The target is a ubiquitin-like domain-containing protein from Agaricomycetes.

Target sequence: MGVGEEGEDIKPKLNVNIEYEGQICTMKLKSVTPFAKVFQAAEKRFNKEPGTLKFLFEGQRLRAEMTPAEVAMEDGDTIDAHLEQLGGAHCGQSMAST

Starting antibody Fv, with heavy (HC) and light (LC) chains each numbered sequentially: VH: QVQLQESGPGLVKPSETLSLTCTVSGFDISNSSLHWVRQAPGKGLEWLGVIDQKGIATYNTPFTSRLTISVDTSKNQFSLKLSSVTAADTAVYYCARERTRALSHWGQGTLVTVSS VL: EIVLTQSPDFQSVTPKEKVTITCRASQSISIYLHWYQQKPDQSPKLLIKHARLLQSGIPSRFSGSGSGTDFTLTINSLEAEDAATYYCQQSDSLPLTFGQGTKLEIK

Structure prediction before any mutation:
Amino acid sequence: MGVGEEGEDIKPKLNVNIEYEGQICTMKLKSVTPFAKVFQAAEKRFNKEPGTLKFLFEGQRLRAEMTPAEVAMEDGDTIDAHLEQLGGAHCGQSMAST
Amino acid sequence: QVQLQESGPGLVKPSETLSLTCTVSGFDISNSSLHWVRQAPGKGLEWLGVIDQKGIATYNTPFTSRLTISVDTSKNQFSLKLSSVTAADTAVYYCARERTRALSHWGQGTLVTVSS
Amino acid sequence: EIVLTQSPDFQSVTPKEKVTITCRASQSISIYLHWYQQKPDQSPKLLIKHARLLQSGIPSRFSGSGSGTDFTLTINSLEAEDAATYYCQQSDSLPLTFGQGTKLEIK
């Protein structure tokens, strides 16, 4: 990937997986698009009210204003979704950081 | 494009230290957990250990006394050292990159033979 | 340590047939089971992660299913190029472990 491929031209979308309690949905978004709509779509897909899920990627809590590019997300990566609570049994940490 | 490449001596004498380097490109080495896996000729895959994004290594139990995994971010490299080798350590050694719990990218592998 | 047991160890298969390989874990690993293909003298290639997510560039004839302890890799219409050894691997907990492998040959 050369510099500027995600510039002012049509940008490729990433396939992003979101996993919740063994359920997986896949969504597409550009690497510069904030997660906000993806999180809303995931909550709707998993029949959860807005704000009831937290989202983790490689051990990092994702905020709705963050973008895939800011967290170095790649095509086909998976976000772990959990109920909003103290760290639970289904935390999406890397195996190396367990 | 993500690439990993193992390098090091193909022949190591018994009781000496096996030392390998994995050179990576196409990603920031500090943003992934990095693994070593080996495969004895004609045998299955054996996980050796991992070094995480914070530089903390975890080793498979049989290797805790002999194995060191380290990273040099300035060179885009991480390394394996396995001390006191015997013929049982003869294997193809792979480095691999983890993405979301899976080993998504592998090096080509390098054969290391332990022999007098 | 989580033991993964694959079945069968070996299978000789005619092209176009459906192939099923199973992997059983000694304890629940949720969906954290991955499948790799390894051809002779090559490194393993990730086919499926998280039990069922087909990786980019992998033909759609490959699919995976299961959760908990019982997992299946399916090749719906075998091609000659699919002759390889297949491994399952879990990442629910360290140490990471692999199944013993399933070798597929073409008749």

Every structure and outcome here is computed, and none has been confirmed by experiment.

## Mutant 1

HC D52N changes a CDR-H2 aspartate that has no stable contact with the target. The sequence containing it is predicted to bind more tightly than the start, and becomes the incumbent. The asparagine makes no lasting contact either, so contacts do not explain the gain. Shedding a negative charge may suit this acidic target site.

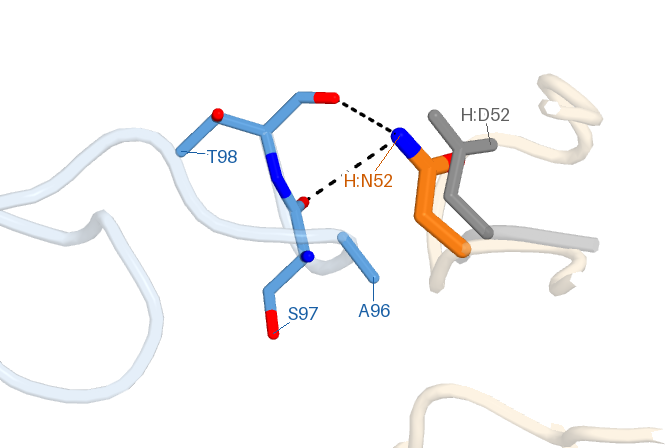
HC D52N is shown with the old side chain in gray, the new one in orange, and target A96, S97 and T98 in blue. The close-ups each come from a single predicted structure, whose polar contacts are dashed; only those that persist from model to model count as bonds in the text.

## Mutant 2

HC R99K replaces a CDR-H3 arginine that forms a salt bridge with target D77, rests against E74 and hydrogen-bonds to the A72 backbone. The predicted verdict on binding is strongly unfavorable. No reliable binding pose emerges. Lysine keeps the charge, so the site probably needs arginine's broad guanidinium group, which can engage several partners at once.

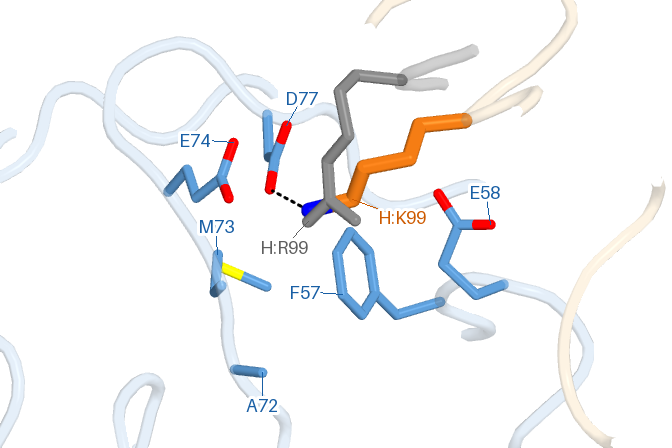
HC R99K is shown with target A72, M73, E74 and D77.

## Mutant 3

This mutant combines HC N52D, Q53G and T100N. HC N52 has no steady partner and HC Q53 grazes target E58, while HC T100 packs against target F57, D77 and T78 and makes a backbone hydrogen bond to E58. The expected effect on affinity is severely detrimental. HC N100 adds hydrogen bonds but gives up packing on target F57 and D77, and CDR-L1 loses contacts with target E19, G22 and I24. Lost packing and the restored acid may both contribute.

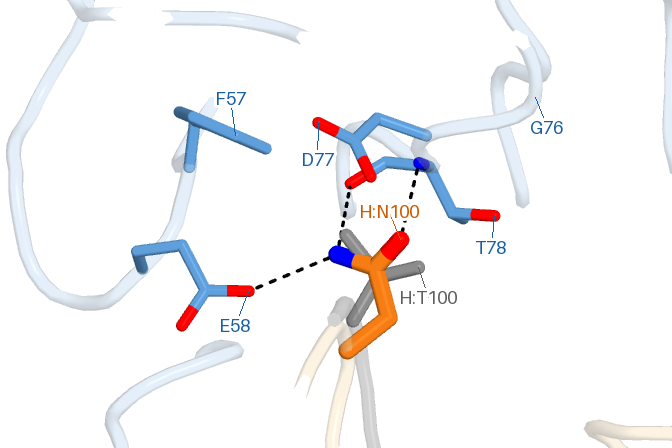
HC T100N is shown with target F57, E58, D77 and T78.

## Mutant 4

HC H35Y enlarges a CDR-H1 residue with no regular target contact. If tested, it should come out behind the incumbent. The tyrosine brushes M95 and A96 in the target's C-terminal tail, and HC N52 and E98 gain hydrogen bonds to that tail. Contacts with such a probably flexible segment may be worth little.

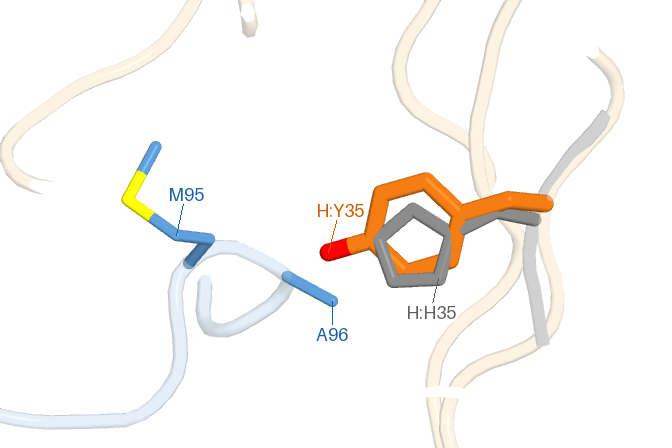
HC H35Y is shown with target M95 and A96.

## Mutant 5

LC L53I alters a CDR-L2 leucine lying against target strand residues N17 and I24. The resulting design is predicted to be a much looser binder than the incumbent. It cannot be placed on the target with confidence. Isoleucine is similarly hydrophobic but branches nearer the backbone, which suggests that shape matters here.

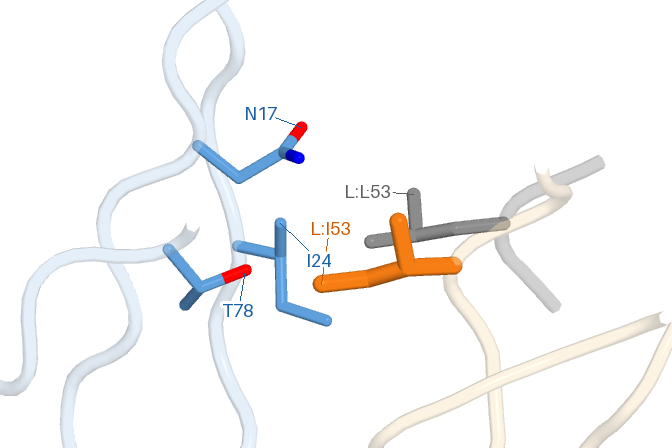
LC L53I is shown with target N17, I24 and T78.

## Mutant 6

HC E98D shortens a CDR-H3 glutamate that has no steady target partner. One would expect this mutant to bind far more weakly than the incumbent. Its pose is uncertain, and no direct contact explains the drop. The glutamate may help shape the loop that presents HC R97, R99 and T100.

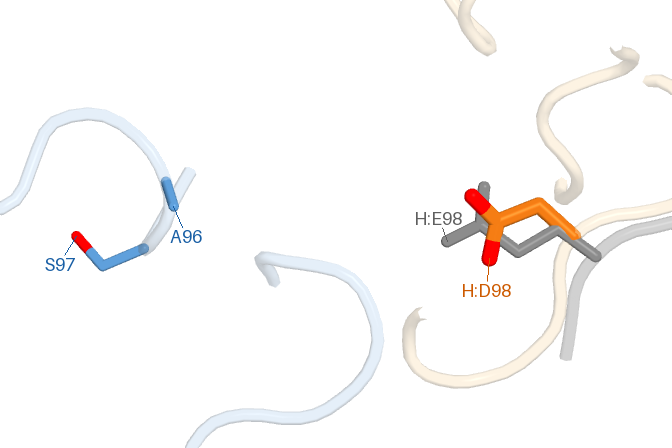
HC E98D is shown with target A96 and S97.

## Mutant 7

LC Y32T removes a CDR-L1 tyrosine that hydrogen-bonds to target E19. The sequence containing it is predicted to bind about as tightly as the incumbent, which stays. The threonine makes no lasting contact, while HC R101 gains a salt bridge with target D80. Either the lost bond is worth little or the new bridge offsets it.

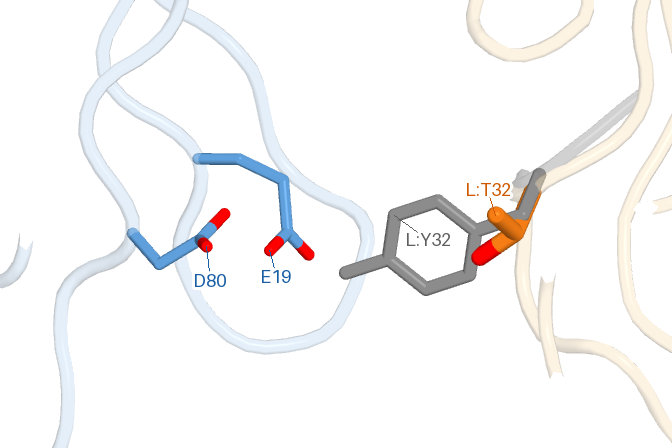
LC Y32T is shown with target E19 and D80.

## Mutant 8

HC T100N and R101Y come with LC L53E. HC T100 sits against target F57, D77 and T78, LC L53 covers target N17 and I24, and HC R101 has no steady partner. The computed verdict on binding is strongly unfavorable. No dependable complex forms in the prediction. An acid in place of the packing leucine is a plausible cause, but the edits cannot be separated.

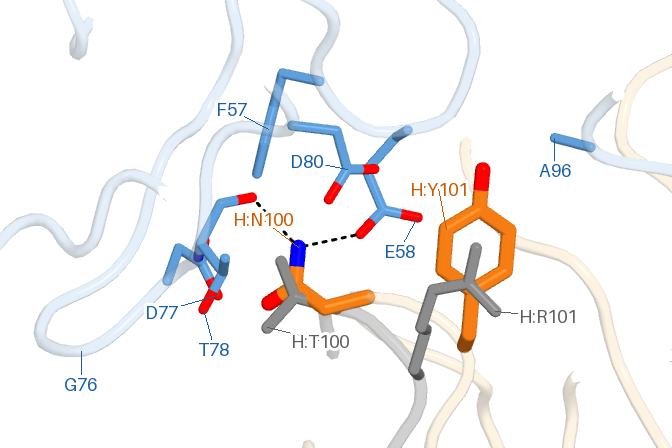
HC T100N and R101Y are shown with target F57, D77, T78 and D80.

## Mutant 9

HC E98D, HC R101W and LC L94T all change residues without stable target contacts. The predicted effect on affinity is highly detrimental. The pose is again unresolved. HC E98D did similar damage alone and may be enough to explain this, so little can be inferred about the other edits.

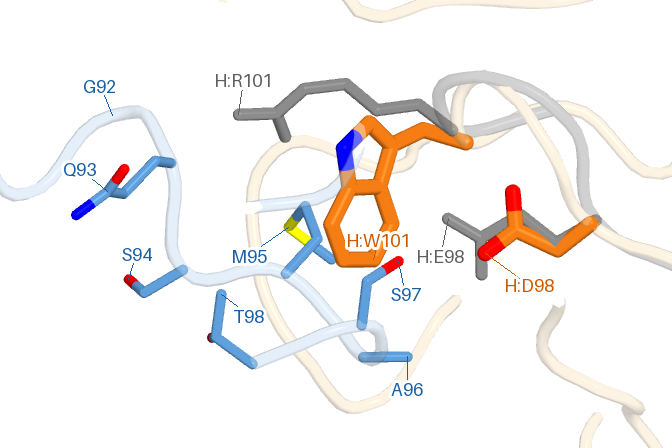
HC R101W and E98D are overlaid on the incumbent's pose, with target G92 through T98.

## Mutant 10

HC N31H changes a CDR-H1 residue that skims target A72, and LC S30T changes one with no steady contact. If tested, the pair should trail the incumbent. The histidine packs against target A72, while the threonine finds no partner. The contacts do not account for the decline.

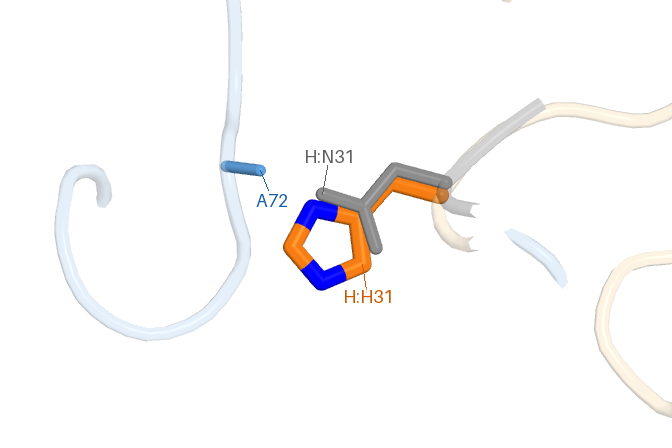
HC N31H is shown with target A72.

## Mutant 11

HC N31R is paired with HC S104R in CDR-H3. The asparagine only skims target A72, and the serine has no lasting contact. The result is predicted to be a tighter binder than the incumbent, and both edits are carried forward.

HC R104 forms a salt bridge with target D77 and a hydrogen bond to the D75 backbone, while HC R31 lightly touches target Q60, E70, V71 and A72. LC Y32 gains packing on target E19, and LC K49 a hydrogen bond to target T78. More positive charge beside the acidic loop probably helps, though neither edit is tested alone.

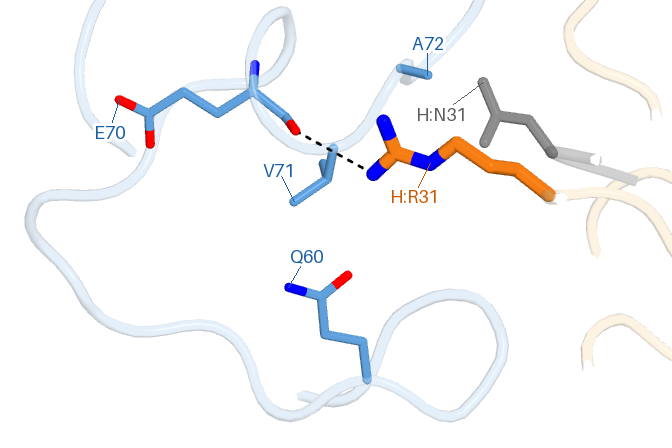
HC N31R is shown with target Q60, E70, V71 and A72.

## Mutant 12

HC R31K, T100S and R104S alter, respectively, the light touch around target A72, the packing on F57, D77 and T78, and the bonds to D75 and D77. One would expect weaker binding than the incumbent's. The pose shifts, and HC K31 and S104 hold no steady contacts. HC S100 keeps its hydrogen bonds but loses the packing, probably for want of threonine's methyl group. Any of these losses could contribute.

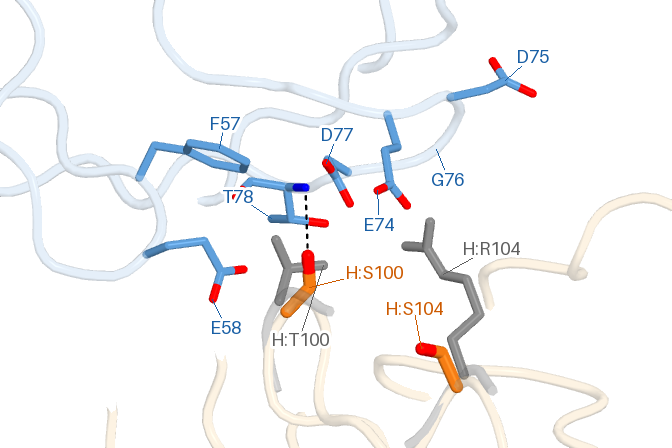
HC T100S and R104S are shown with target F57, E58 and E74 through T78.

## Mutant 13

HC R99K and T100L are combined with LC Y32R. HC R99 now bridges target E74 and D77, HC T100 nestles against target F57, D77 and T78, and LC Y32 engages target E19. The sequence containing these edits is predicted to bind far more loosely. No trustworthy pose is found. HC R99K behaved the same way alone, so the other edits cannot be judged.

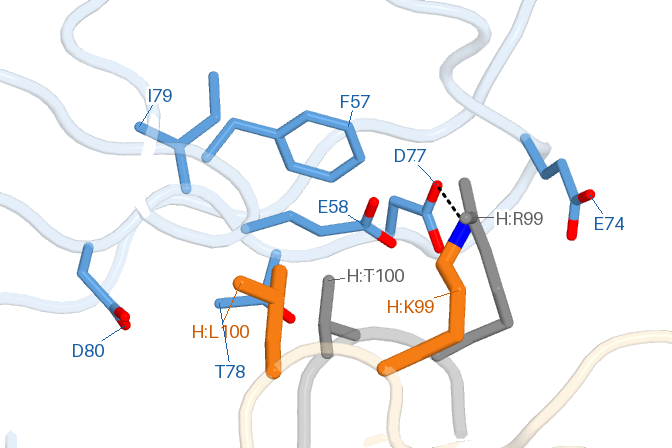
HC R99K and T100L are shown with target F57, E74, D77 and T78.

## Mutant 14

HC Q53R and R101N replace residues that just reach target E58 and D80, respectively. The modelled verdict on binding is strongly unfavorable. HC R53 gains a salt bridge, a hydrogen bond and packing with target E58, but HC R104 loses its bridge to target D77, and LC Y32 and K49 lose contacts too. The new bridge may come at the expense of better interactions, or HC R101 may matter more than its slight contact suggests.

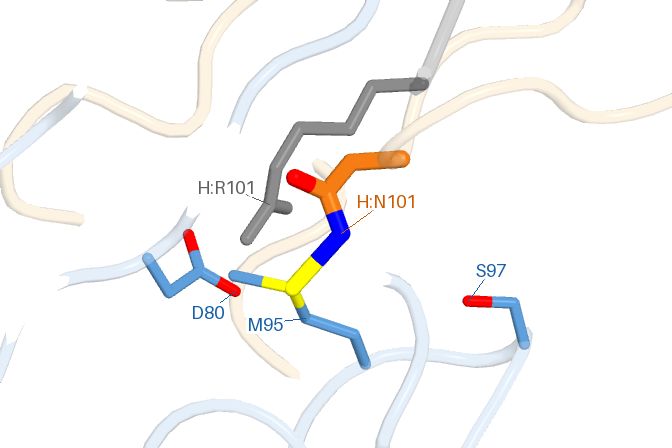
HC R101N is shown with target D80, M95 and S97.

## Mutant 15

HC R31K and Q53G accompany LC R52S. Both HC residues make only glancing contacts, while LC R52 lies against target I24 and hydrogen-bonds to the G22 backbone. The expected effect on affinity is detrimental. The new HC residues have no steady partners, and LC S52 merely grazes target I24. HC T100 also loses its bond to the target T78 backbone, and LC Y32 its packing on target E19. Small losses may be adding up.

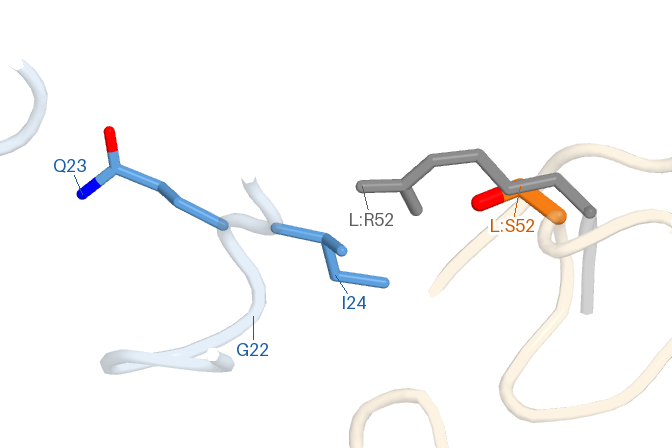
LC R52S is shown with target G22, Q23 and I24.

## Mutant 16

HC R31M and R104H replace the arginine near target A72 and the one bonded to target D75 and D77. If tested, this mutant should come out far behind the incumbent. Neither new side chain holds a contact, and LC contacts with target E19 and I24 thin out. Methionine is neutral and histidine mostly so, which points to lost positive charge as a likely reason.

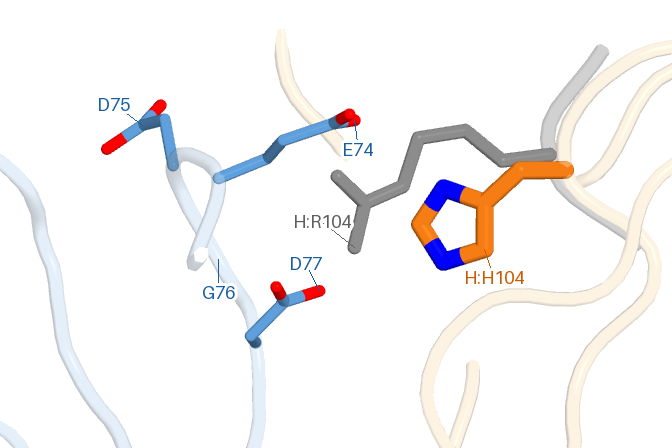
HC R104H is shown with target E74, D75, G76 and D77.

## Mutant 17

LC K49N, R52S and D92N come together. Framework residue LC K49 hydrogen-bonds to target T78 and the G76 backbone, LC R52 contacts target G22 and I24, and LC D92 has no steady partner. The result is predicted to be a tighter binder than the incumbent, and all three edits are kept.

LC N49 only brushes target T78, LC S52 just reaches target I24, and LC N92 remains unengaged, so contacts do not explain the gain. Removing an acid echoes HC D52N, but two positive charges leave as well, so net charge is no explanation either.

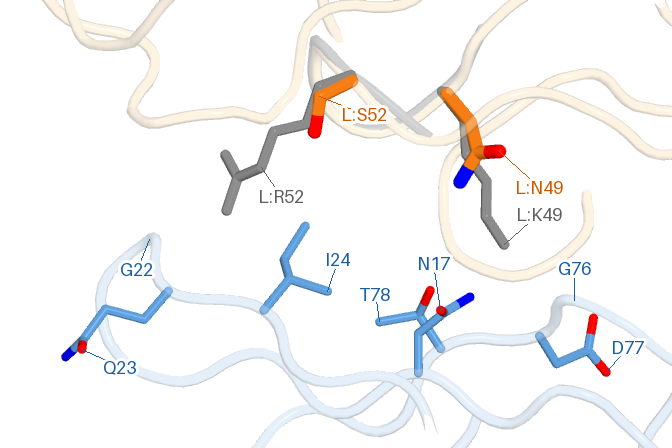
LC K49N and R52S are shown with target G22, I24, G76 and T78.

## The resulting design and the target's preferences

Mutant 17 is the best overall and is predicted to bind far more tightly than the start, with a confidently modelled interface. It carries HC N31R, D52N and S104R, and LC K49N, R52S and D92N.

Final sequence: VH: QVQLQESGPGLVKPSETLSLTCTVSGFDISRSSLHWVRQAPGKGLEWLGVINQKGIATYNTPFTSRLTISVDTSKNQFSLKLSSVTAADTAVYYCARERTRALRHWGQGTLVTVSS VL: EIVLTQSPDFQSVTPKEKVTITCRASQSISIYLHWYQQKPDQSPKLLINHASLLQSGIPSRFSGSGSGTDFTLTINSLEAEDAATYYCQQSNSLPLTFGQGTKLEIK

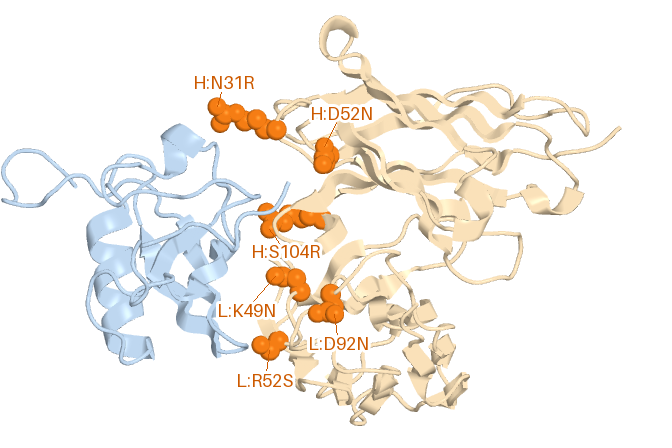
The final complex is shown with the target in pale blue, the binder in pale orange and side chains that differ from the start as orange spheres.

The predictions favor arginines facing the target's acidic loop. HC R97 pairs with target E74, and HC R99 and R104 each bridge target E74 and D77, while HC R31 rests on target A72. They also favor threonine at HC 100, which combines hydrogen bonding with packing on target F57, D77 and T78, although its replacements were only tried alongside other edits.

On the target's strands, the favored side chains are hydrophobic or aromatic: LC L53 against target N17 and I24, LC I31 against target E19 and I24, and LC H50 against target T78. Of these, only the leucine was varied. LC 32 tolerates threonine, and LC 49 and 52 accept small polar residues, at least together with LC D92N.

The predictions argue against the seemingly conservative edits HC R99K, HC E98D and LC L53I, and against removing the arginines at HC 31 and 104 together. Neutralizing an acid that makes no contact can help, as at HC 52. Added contacts with target E58 or the C-terminal tail brought no predicted gain in the mutants that made them.